The binder covers a patch of an Actinomycetes head decoration protein made mostly of loops, where exposed leucines lie near a short helix and a proline-containing loop. Every structure here is a model, so each effect on binding is a prediction, not a measurement.

Target: MTSIAVQSTEFQNDNRQWLLSPHGTDPGTTPSITLDVSTFTQATHYPNGFIVSGIVIAQITATKKYGPADSTATDGRQTLTPSTVGILFAGRKIPNLLDLTKDVGSALLVHGFVDPAKLPIANAAAGGGFLTTAARDALRLIHFAS

Starting binder: SDEEKKELEKKIIKRLKEQVEFAMEKIKKTGDPEVFLQFKEEAEENKKYIKEKNLSDEVVQTFKDNIKEFKKFLKENGYEKYIKLYNEFN

Predicted complex (target, then binder):
């Protein structure tokens, strides 16, 4: 018998179960980014008020901010290249659901070891953020365990 | 600018509709009264934000329509007891 409640409630811990190793996560190797909160979908990305880590994210061409990788987007997030795609390394709370002008800082994982089965978005979902074949191909420096 | 404000309000309207749809779906799947209370609290914060920022009549109408839709959902799916609680907190 294990006390899961102690682990889940006390520390606000983004334990990153999808991350298999600390390799590639040193401060100099996880670029700082700005999230465009308006591009995230509550049911898919923050059902509990926190944008979860492990979402596949892509750059918005005009602003250089990041949102979920999304083949239906028209702002650049539909086009995945090694220079514009990554995995969201740090989850973030959304402080006000209607204040879409508030950006949130986070970090981008571009190199490392990832268990795709533990990523928070297992299948294609509304709003994107799923690890597609195109995203895997663009994430050339990430090893995905079977 | 007026164009930037219009685009921002379109996103706010989308976000408002997303909130009511999420709440209704989650209540339907789980029956959890905490989801009702979460939605009520969000609605009160939304009303305050809309008033403080003097958002357009379209945003105000979307907010009102969402509340009406949520109450209709509660009634149609057998959650009428929550409608009374909702009105007591308004």
């Amino acid at each position: 018998m294990t006390s899961i409640a102690v682990q889940s409630t006390e520390f606000q811990n983004d334990n990153r179960q999808w991350l298999l190793s600390p390799h590639g996560t040193d401060p100099g190797t996880t670029p700082s980014i700005t999230l465009d909160v308006s591009t995230f979908t509550q049911a898919t990305h923050y059902p509990n008020g926190f944008i979860v880590s492990g979402i596949v994210i892509a750059q918005i061409t005009a602003t250089k901010k990041y949102g979920p990788a999304d083949s239906t987007a028209t702002d650049g997030r539909q086009t995945l290249t090694p220079s514009t795609v990554g995995i969201l390394f740090a989850g973030r709370k959304i402080p006000n659901l209607l204040d879409l002008t508030k950006d949130v800082g986070s970090a981008l994982l571009v190199h490392g070891f990832v268990d795709p089965a533990k990523l928070p978005i297992a299948n294609a979902a509304a709003g994107g953020g799923f690890l597609t074949t195109a995203a895997r191909d663009a994430l050339r420096l990430i090893h995905f365990a079977s | 600018s007026d164009e930037e404000k219009k685009e921002l309000e379109k996103k706010i309207i989308k976000r408002l509709k997303e909130q009511v749809e999420f709440a209704m779906e989650k209540i339907k799947k789980t029956g959890d009264p905490e989801v009702f209370l979460q939605f009520k609290e969000e609605a009160e914060e939304n009303k305050k934000y809309i008033k403080e920022k003097n958002l357009s009549d379209e945003v105000v109408q979307t907010f009102k329509d969402n509340i009406k839709e949520f109450k209709k959902f509660l009634k149609e799916n057998g959650y009428e007891k929550y409608i009374k609680l909702y009105n007591e907190f308004n």

The binder's first two helices form the starting interface. Its I12, R15, L16, N46, Y49 and I50 surround target L98, while its F22 rests against target Q42, A43 and P47. All edits are to the binder, and each mutant is built on and compared with the current lead, initially this sequence.

## Mutant 1: L16Q/Q19G

Taken as a pair, L16Q/Q19G appears to strongly disfavor binding. In the lead's first helix, L16 lies against target L98, and Q19 grazes target Q42, L97 and L98. The mutant cannot be placed reliably on the target. Glutamine makes a hydrophobic contact polar and glycine tends to destabilize helices, so either could be responsible.

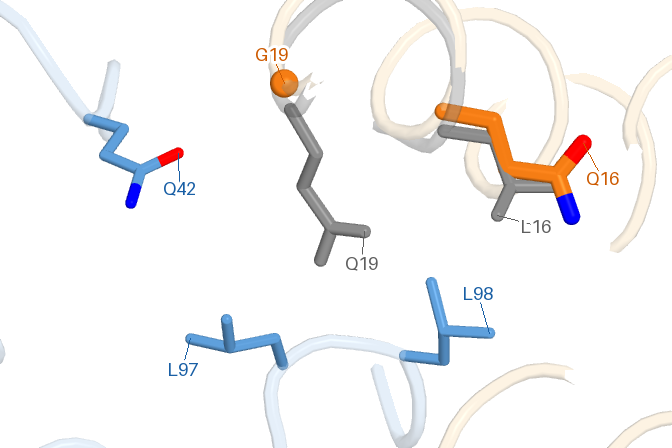
L16Q/Q19G overlaid on the lead's pose near target Q42, L97 and L98, with old side chains gray, new ones orange and target residues blue. Here and below, any dashes link polar atoms that lie close in one sampled model; the text counts only contacts that most of the models share.

## Mutant 2: Q19D

Applied to this binder, Q19D is predicted to be detrimental to binding. Glutamine's light contacts give way to an uncertain binding mode. Aspartate is short, charged and a poor helix former, plausibly a bad match beside target L97 and L98.

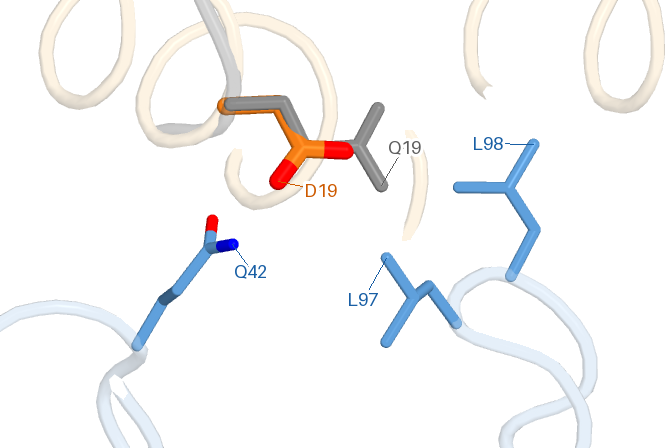
Q19D overlaid on the lead's pose, beside target Q42, L97 and L98.

## Mutant 3: R15M/E42I

Here R15M/E42I is examined. Predicted binding is greatly diminished, and no dependable complex emerges. Binder R15 hydrogen-bonds to target Y46 and the backbone of V37, F40 and L97, while binder E42, on the second helix, touches target L97. Methionine cannot reproduce arginine's bonds, though β-branched isoleucine may also contribute.

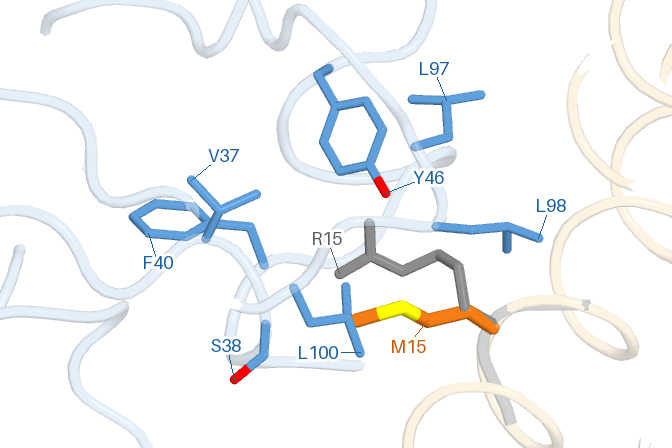
R15M overlaid on the lead's pose, among target V37, F40, Y46 and L97.

## Mutant 4: L8Y/R15Y

Taken together, L8Y/R15Y appears to disfavor binding sharply. The model no longer settles on a placement. Binder L8, early in the first helix, had rested on target T101. Tyrosine adds bulk there, and at position 15 its rigid ring probably cannot replace arginine's flexible reach to the target backbone.

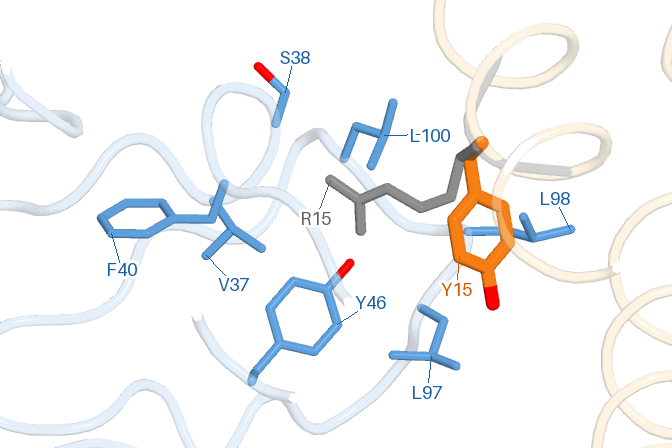
R15Y overlaid on the lead's pose, among target V37, F40, Y46 and L97.

## Mutant 5: D2E/Q19H

Applied to this binder, D2E/Q19H is predicted to be beneficial, and it becomes the current lead. Binder position 2 makes no lasting target contact either way. H19 sits against target L97, which glutamine only brushed, and binder R15 trades contact with target L98 for L100. A compact ring against leucine is a plausible explanation, although histidine is not tested alone.

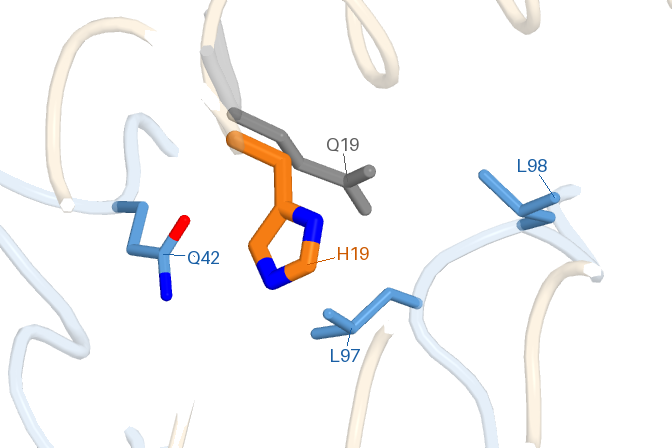
Q19H beside target Q42, L97 and L98.

## Mutant 6: F22Y/N46W

Here F22Y/N46W is examined. Modeled binding falls steeply, leaving no trustworthy pose. Binder F22 had covered target Q42, A43 and P47, and binder N46, on the second helix, had flanked target L98. Tyrosine adds only a hydroxyl, whereas tryptophan is much larger than asparagine and may crowd the leucine.

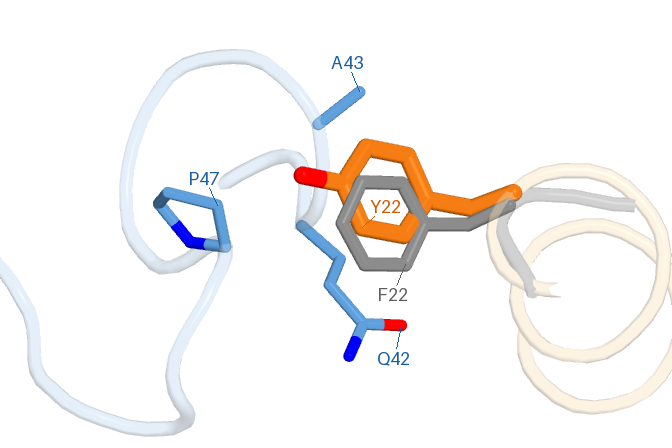
F22Y overlaid on the lead's pose, facing target Q42, A43 and P47.

## Mutant 7: K11V/N46W

Taken as a pair, K11V/N46W appears to strongly disfavor binding, again without a well-defined complex. Valine shortens binder K11, which reached target L100 from the first helix. Tryptophan at position 46 is shared with the previous mutant, strengthening the suspicion that there is little spare room beside target L98.

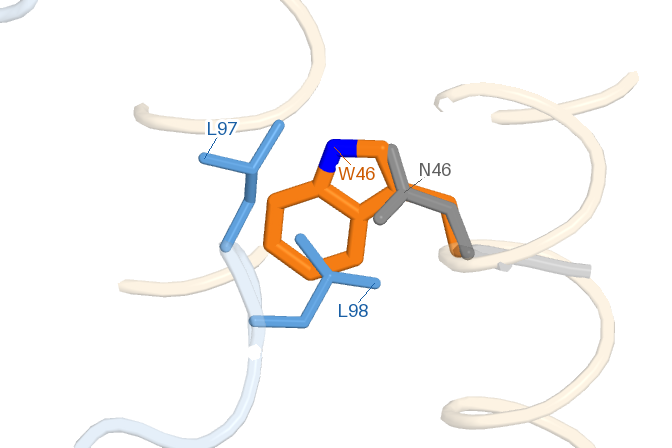
N46W overlaid on the lead's pose, next to target L97 and L98.

## Mutant 8: H19Y/F22I

Applied to the current lead, H19Y/F22I is predicted to be highly detrimental. The binder's position becomes uncertain. Tyrosine enlarges the ring that met target L97, while isoleucine removes the flat face that met target Q42, A43 and P47. Crowding, lost aromatic contact or both could account for this.

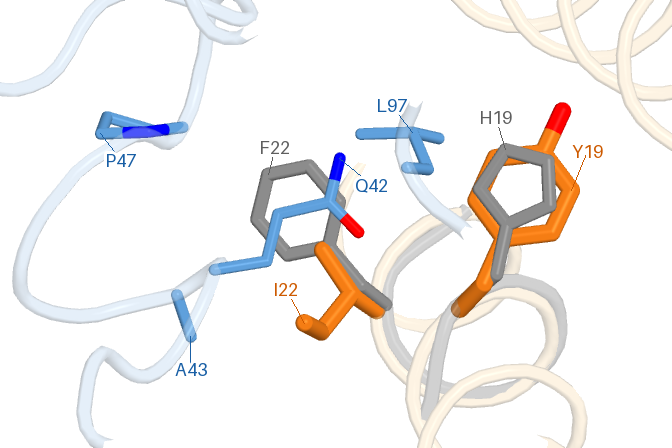
H19Y/F22I overlaid on the lead's pose, near target Q42, A43, P47 and L97.

## Mutant 9: A23M/I27A

Here A23M/I27A is examined. Predicted binding is enhanced, and both edits are carried forward. Neither first-helix position holds a steady target contact, before or after. Elsewhere, binder E42 gains a hydrogen bond to target Q42, and the backbone of binder E45 gains one to target N96. Redistributing bulk may adjust how the binder's helices sit together, but that is an inference.

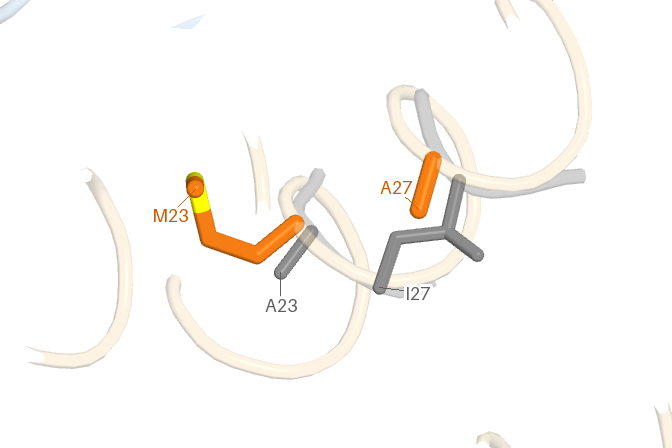
A23M/I27A, with no target residue close enough to draw.

## Mutant 10: R15L/Y49T

Taken together, R15L/Y49T appears to disfavor binding heavily, and no reliable arrangement is found. In the current lead, R15 hydrogen-bonds to target Y46 and the backbone of V37, S38 and F40. Binder Y49, on the second helix, spans target N96, L98 and D99. Leucine cannot make those bonds, and threonine probably covers too little surface.

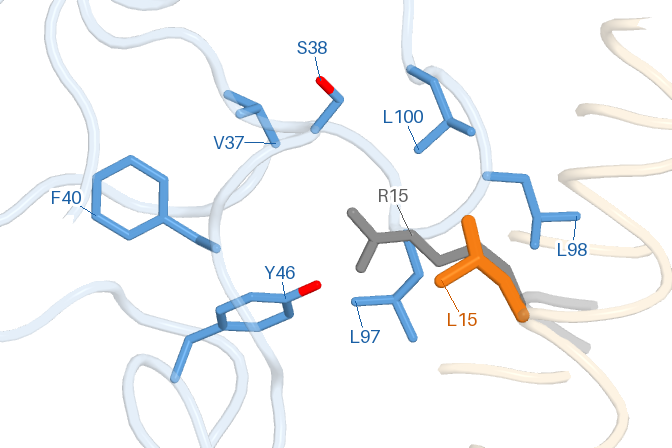
R15L overlaid on the lead's pose, among target V37, S38, F40 and Y46.

## Mutant 11: L16Y/E42M

Applied to this binder, L16Y/E42M is predicted to be very detrimental. The modeled complex is unconvincing. Tyrosine may be too large for L16's place against target L98. Methionine could still touch target L97, but gives up binder E42's hydrogen bond to target Q42. The two effects cannot be separated here.

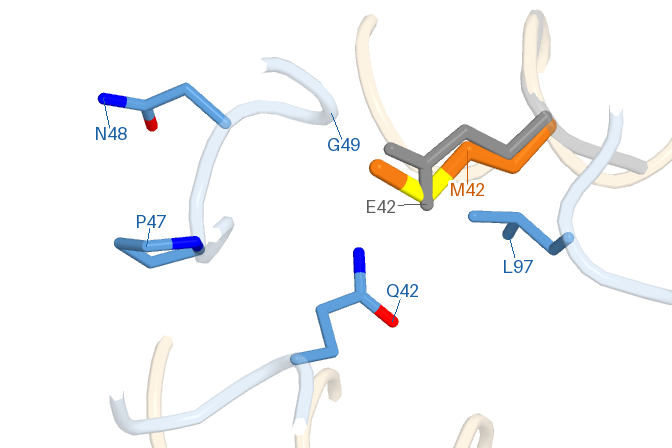
E42M overlaid on the lead's pose, near target Q42, P47, N48 and L97.

## Mutant 12: R15S/Y49H

Here R15S/Y49H is examined. Computed binding is greatly diminished, with no clear placement. Serine is probably too short to reach R15's partners on the target, and histidine offers target N96, L98 and D99 a smaller, more polar ring. Every R15 replacement has fared badly, though always alongside another edit.

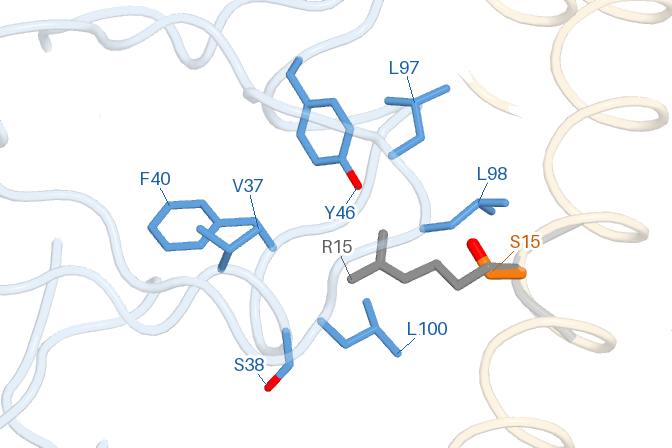
R15S overlaid on the lead's pose, among target V37, S38, F40 and Y46.

## Mutant 13: K11M/E42L

Taken as a pair, K11M/E42L appears to be binding-neutral, and the lead stays. The pose shifts: binder M11 meets target D99 and T101 instead of L100, and binder L42 keeps target L97 but loses the bond to Q42.

Binder R15 gives up hydrogen bonds to target F40 and Y46, gaining one to Q42 and contact with L98. Binder H19 gains a bond to the backbone of target L97, while binder Q38 loses its bond to that of P47. These exchanges may roughly cancel. They also suggest that losing E42's hydrogen bond is not enough to explain mutant 11.

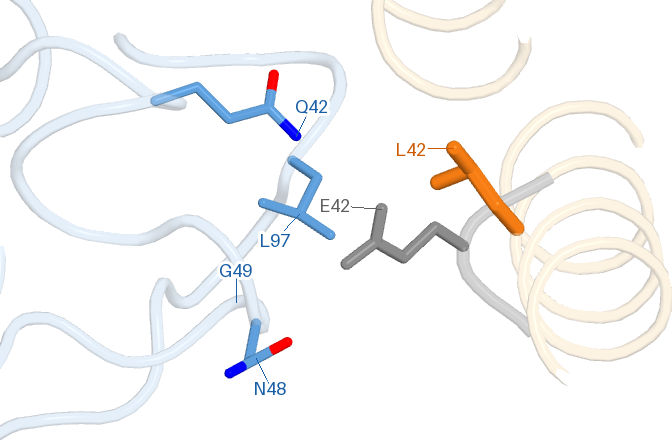
E42L near target Q42, N48, G49 and L97.

## Mutant 14: L16I

Applied to the current lead, L16I is predicted to be neutral for binding and is not kept. Isoleucine meets target L98 as leucine did. Alongside the glutamine and tyrosine mutants, this suggests that the site suits a medium-sized aliphatic side chain.

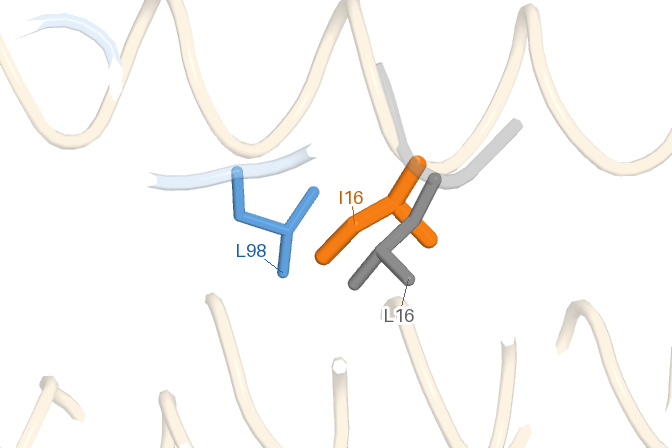
L16I against target L98.

## Mutant 15: F22Y

Here F22Y is examined alone. Predicted binding is essentially unaffected, so F22 stays. Tyrosine preserves the contacts with target Q42, A43 and P47, consistent with the ring doing the work. This points toward N46W as the problem in mutant 6, although the lead has since changed.

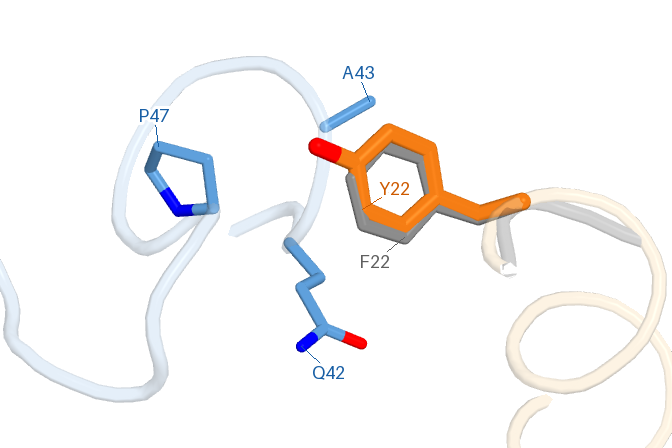
F22Y facing target Q42, A43 and P47, with the earlier binder overlaid on the mutant's pose.

## Mutant 16: K53E

Taken on its own, K53E appears to favor binding, and it joins the lead. Neither side chain at this second-helix position touches the target steadily. Binder E45, however, gains a salt bridge to target K93, and binder R15 regains contact with target L98. R15's bonds to target F40 and Y46 disappear, as does binder K11's contact with target L100. The charge reversal may help this helix approach the target's lysine, but the contacts do not establish a cause.

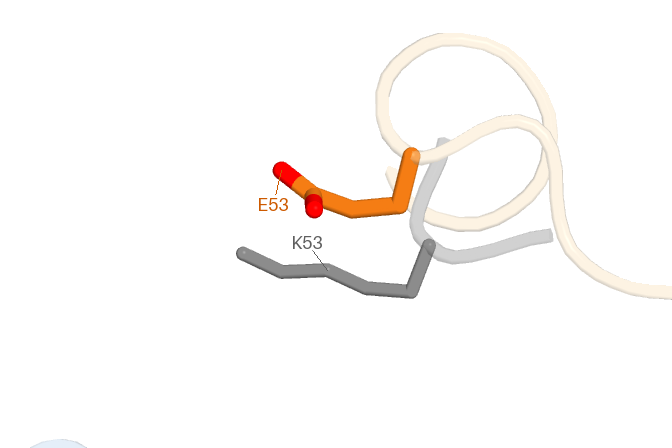
K53E, with no target residue close enough to draw.

## Mutant 17: K48E

Applied to this binder, K48E is predicted to be neutral and is not adopted. Binder position 48, also on the second helix, has no lasting target contact with either charge. Any benefit from added negative charge therefore seems to depend on its location.

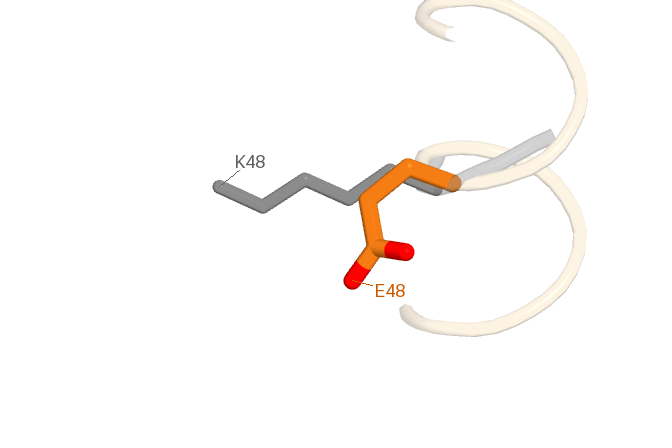
K48E, with no target residue near enough to show.

## Mutant 18: K48E/L55F

Here K48E/L55F is examined. Modeled binding is about the same, and the lead is unchanged. Binder position 55 lies in the loop after the second helix. Neither edit creates a steady contact, so the added ring seems to offer the target nothing.

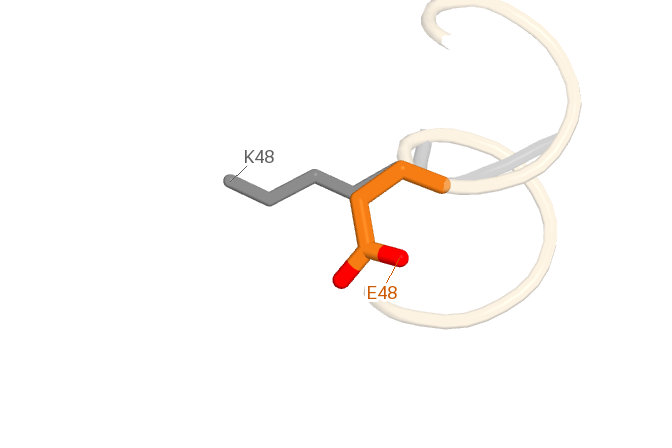
K48E in the double mutant, with no target residue close enough to draw.

## Mutant 19: D32E/V60K

Taken together, D32E/V60K appears to be binding-neutral, and neither edit is kept. The binder gains a longer acid in a loop and a positive charge on its third helix. Neither position engages the target steadily before or after, which probably explains the tolerance.

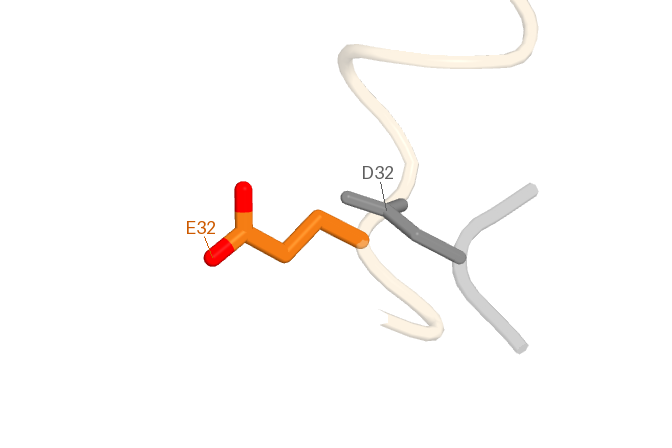
D32E, with no target residue near enough to show.

## What this target wants

The best design is mutant 16, carrying D2E/Q19H/A23M/I27A/K53E. Its interface is modeled with confidence, and its predicted binding is far better than the starting binder's.

Final binder: SEEEKKELEKKIIKRLKEHVEFMMEKAKKTGDPEVFLQFKEEAEENKKYIKEENLSDEVVQTFKDNIKEFKKFLKENGYEKYIKLYNEFN

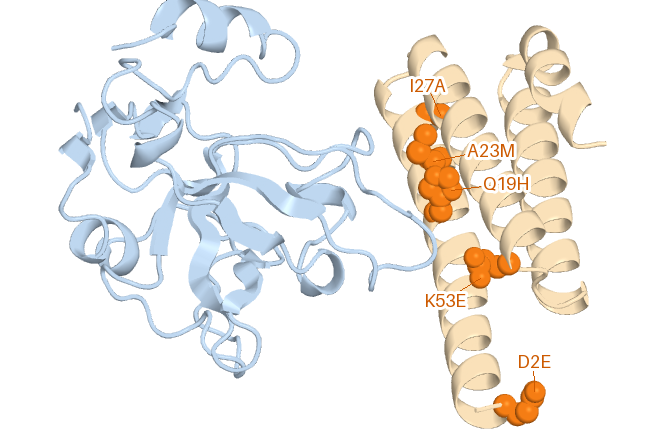
The final complex, with the target pale blue, the binder pale orange and side chains that differ from the start as orange spheres.

The predictions favor a close-fitting cradle for target L98, formed by binder I12, R15, L16, N46, Y49 and I50. Position 16 accepts leucine or isoleucine. Arginine is favored at 15, where it finally touches target L98 and L100 and hydrogen-bonds to the backbone of L97, though its partners vary between models. Position 22 suits phenylalanine or tyrosine against target Q42, A43 and P47, and position 42 can meet target L97 with glutamate or leucine.

Polar contacts border this core. Binder K26 and Q38 hydrogen-bond to the backbone of target P47, K26 also bonds to target N48, and binder E45 pairs with target K93. The retained edits appear to act largely indirectly, and even H19 has no steady contact in the final model.

The predictions argue against aspartate at binder position 19. With less certainty, because these edits came in pairs, they also disfavor replacing R15, shrinking Y49, removing the ring at 22, placing tryptophan at 46, using glycine or tyrosine at 19, or making position 16 polar or bulky.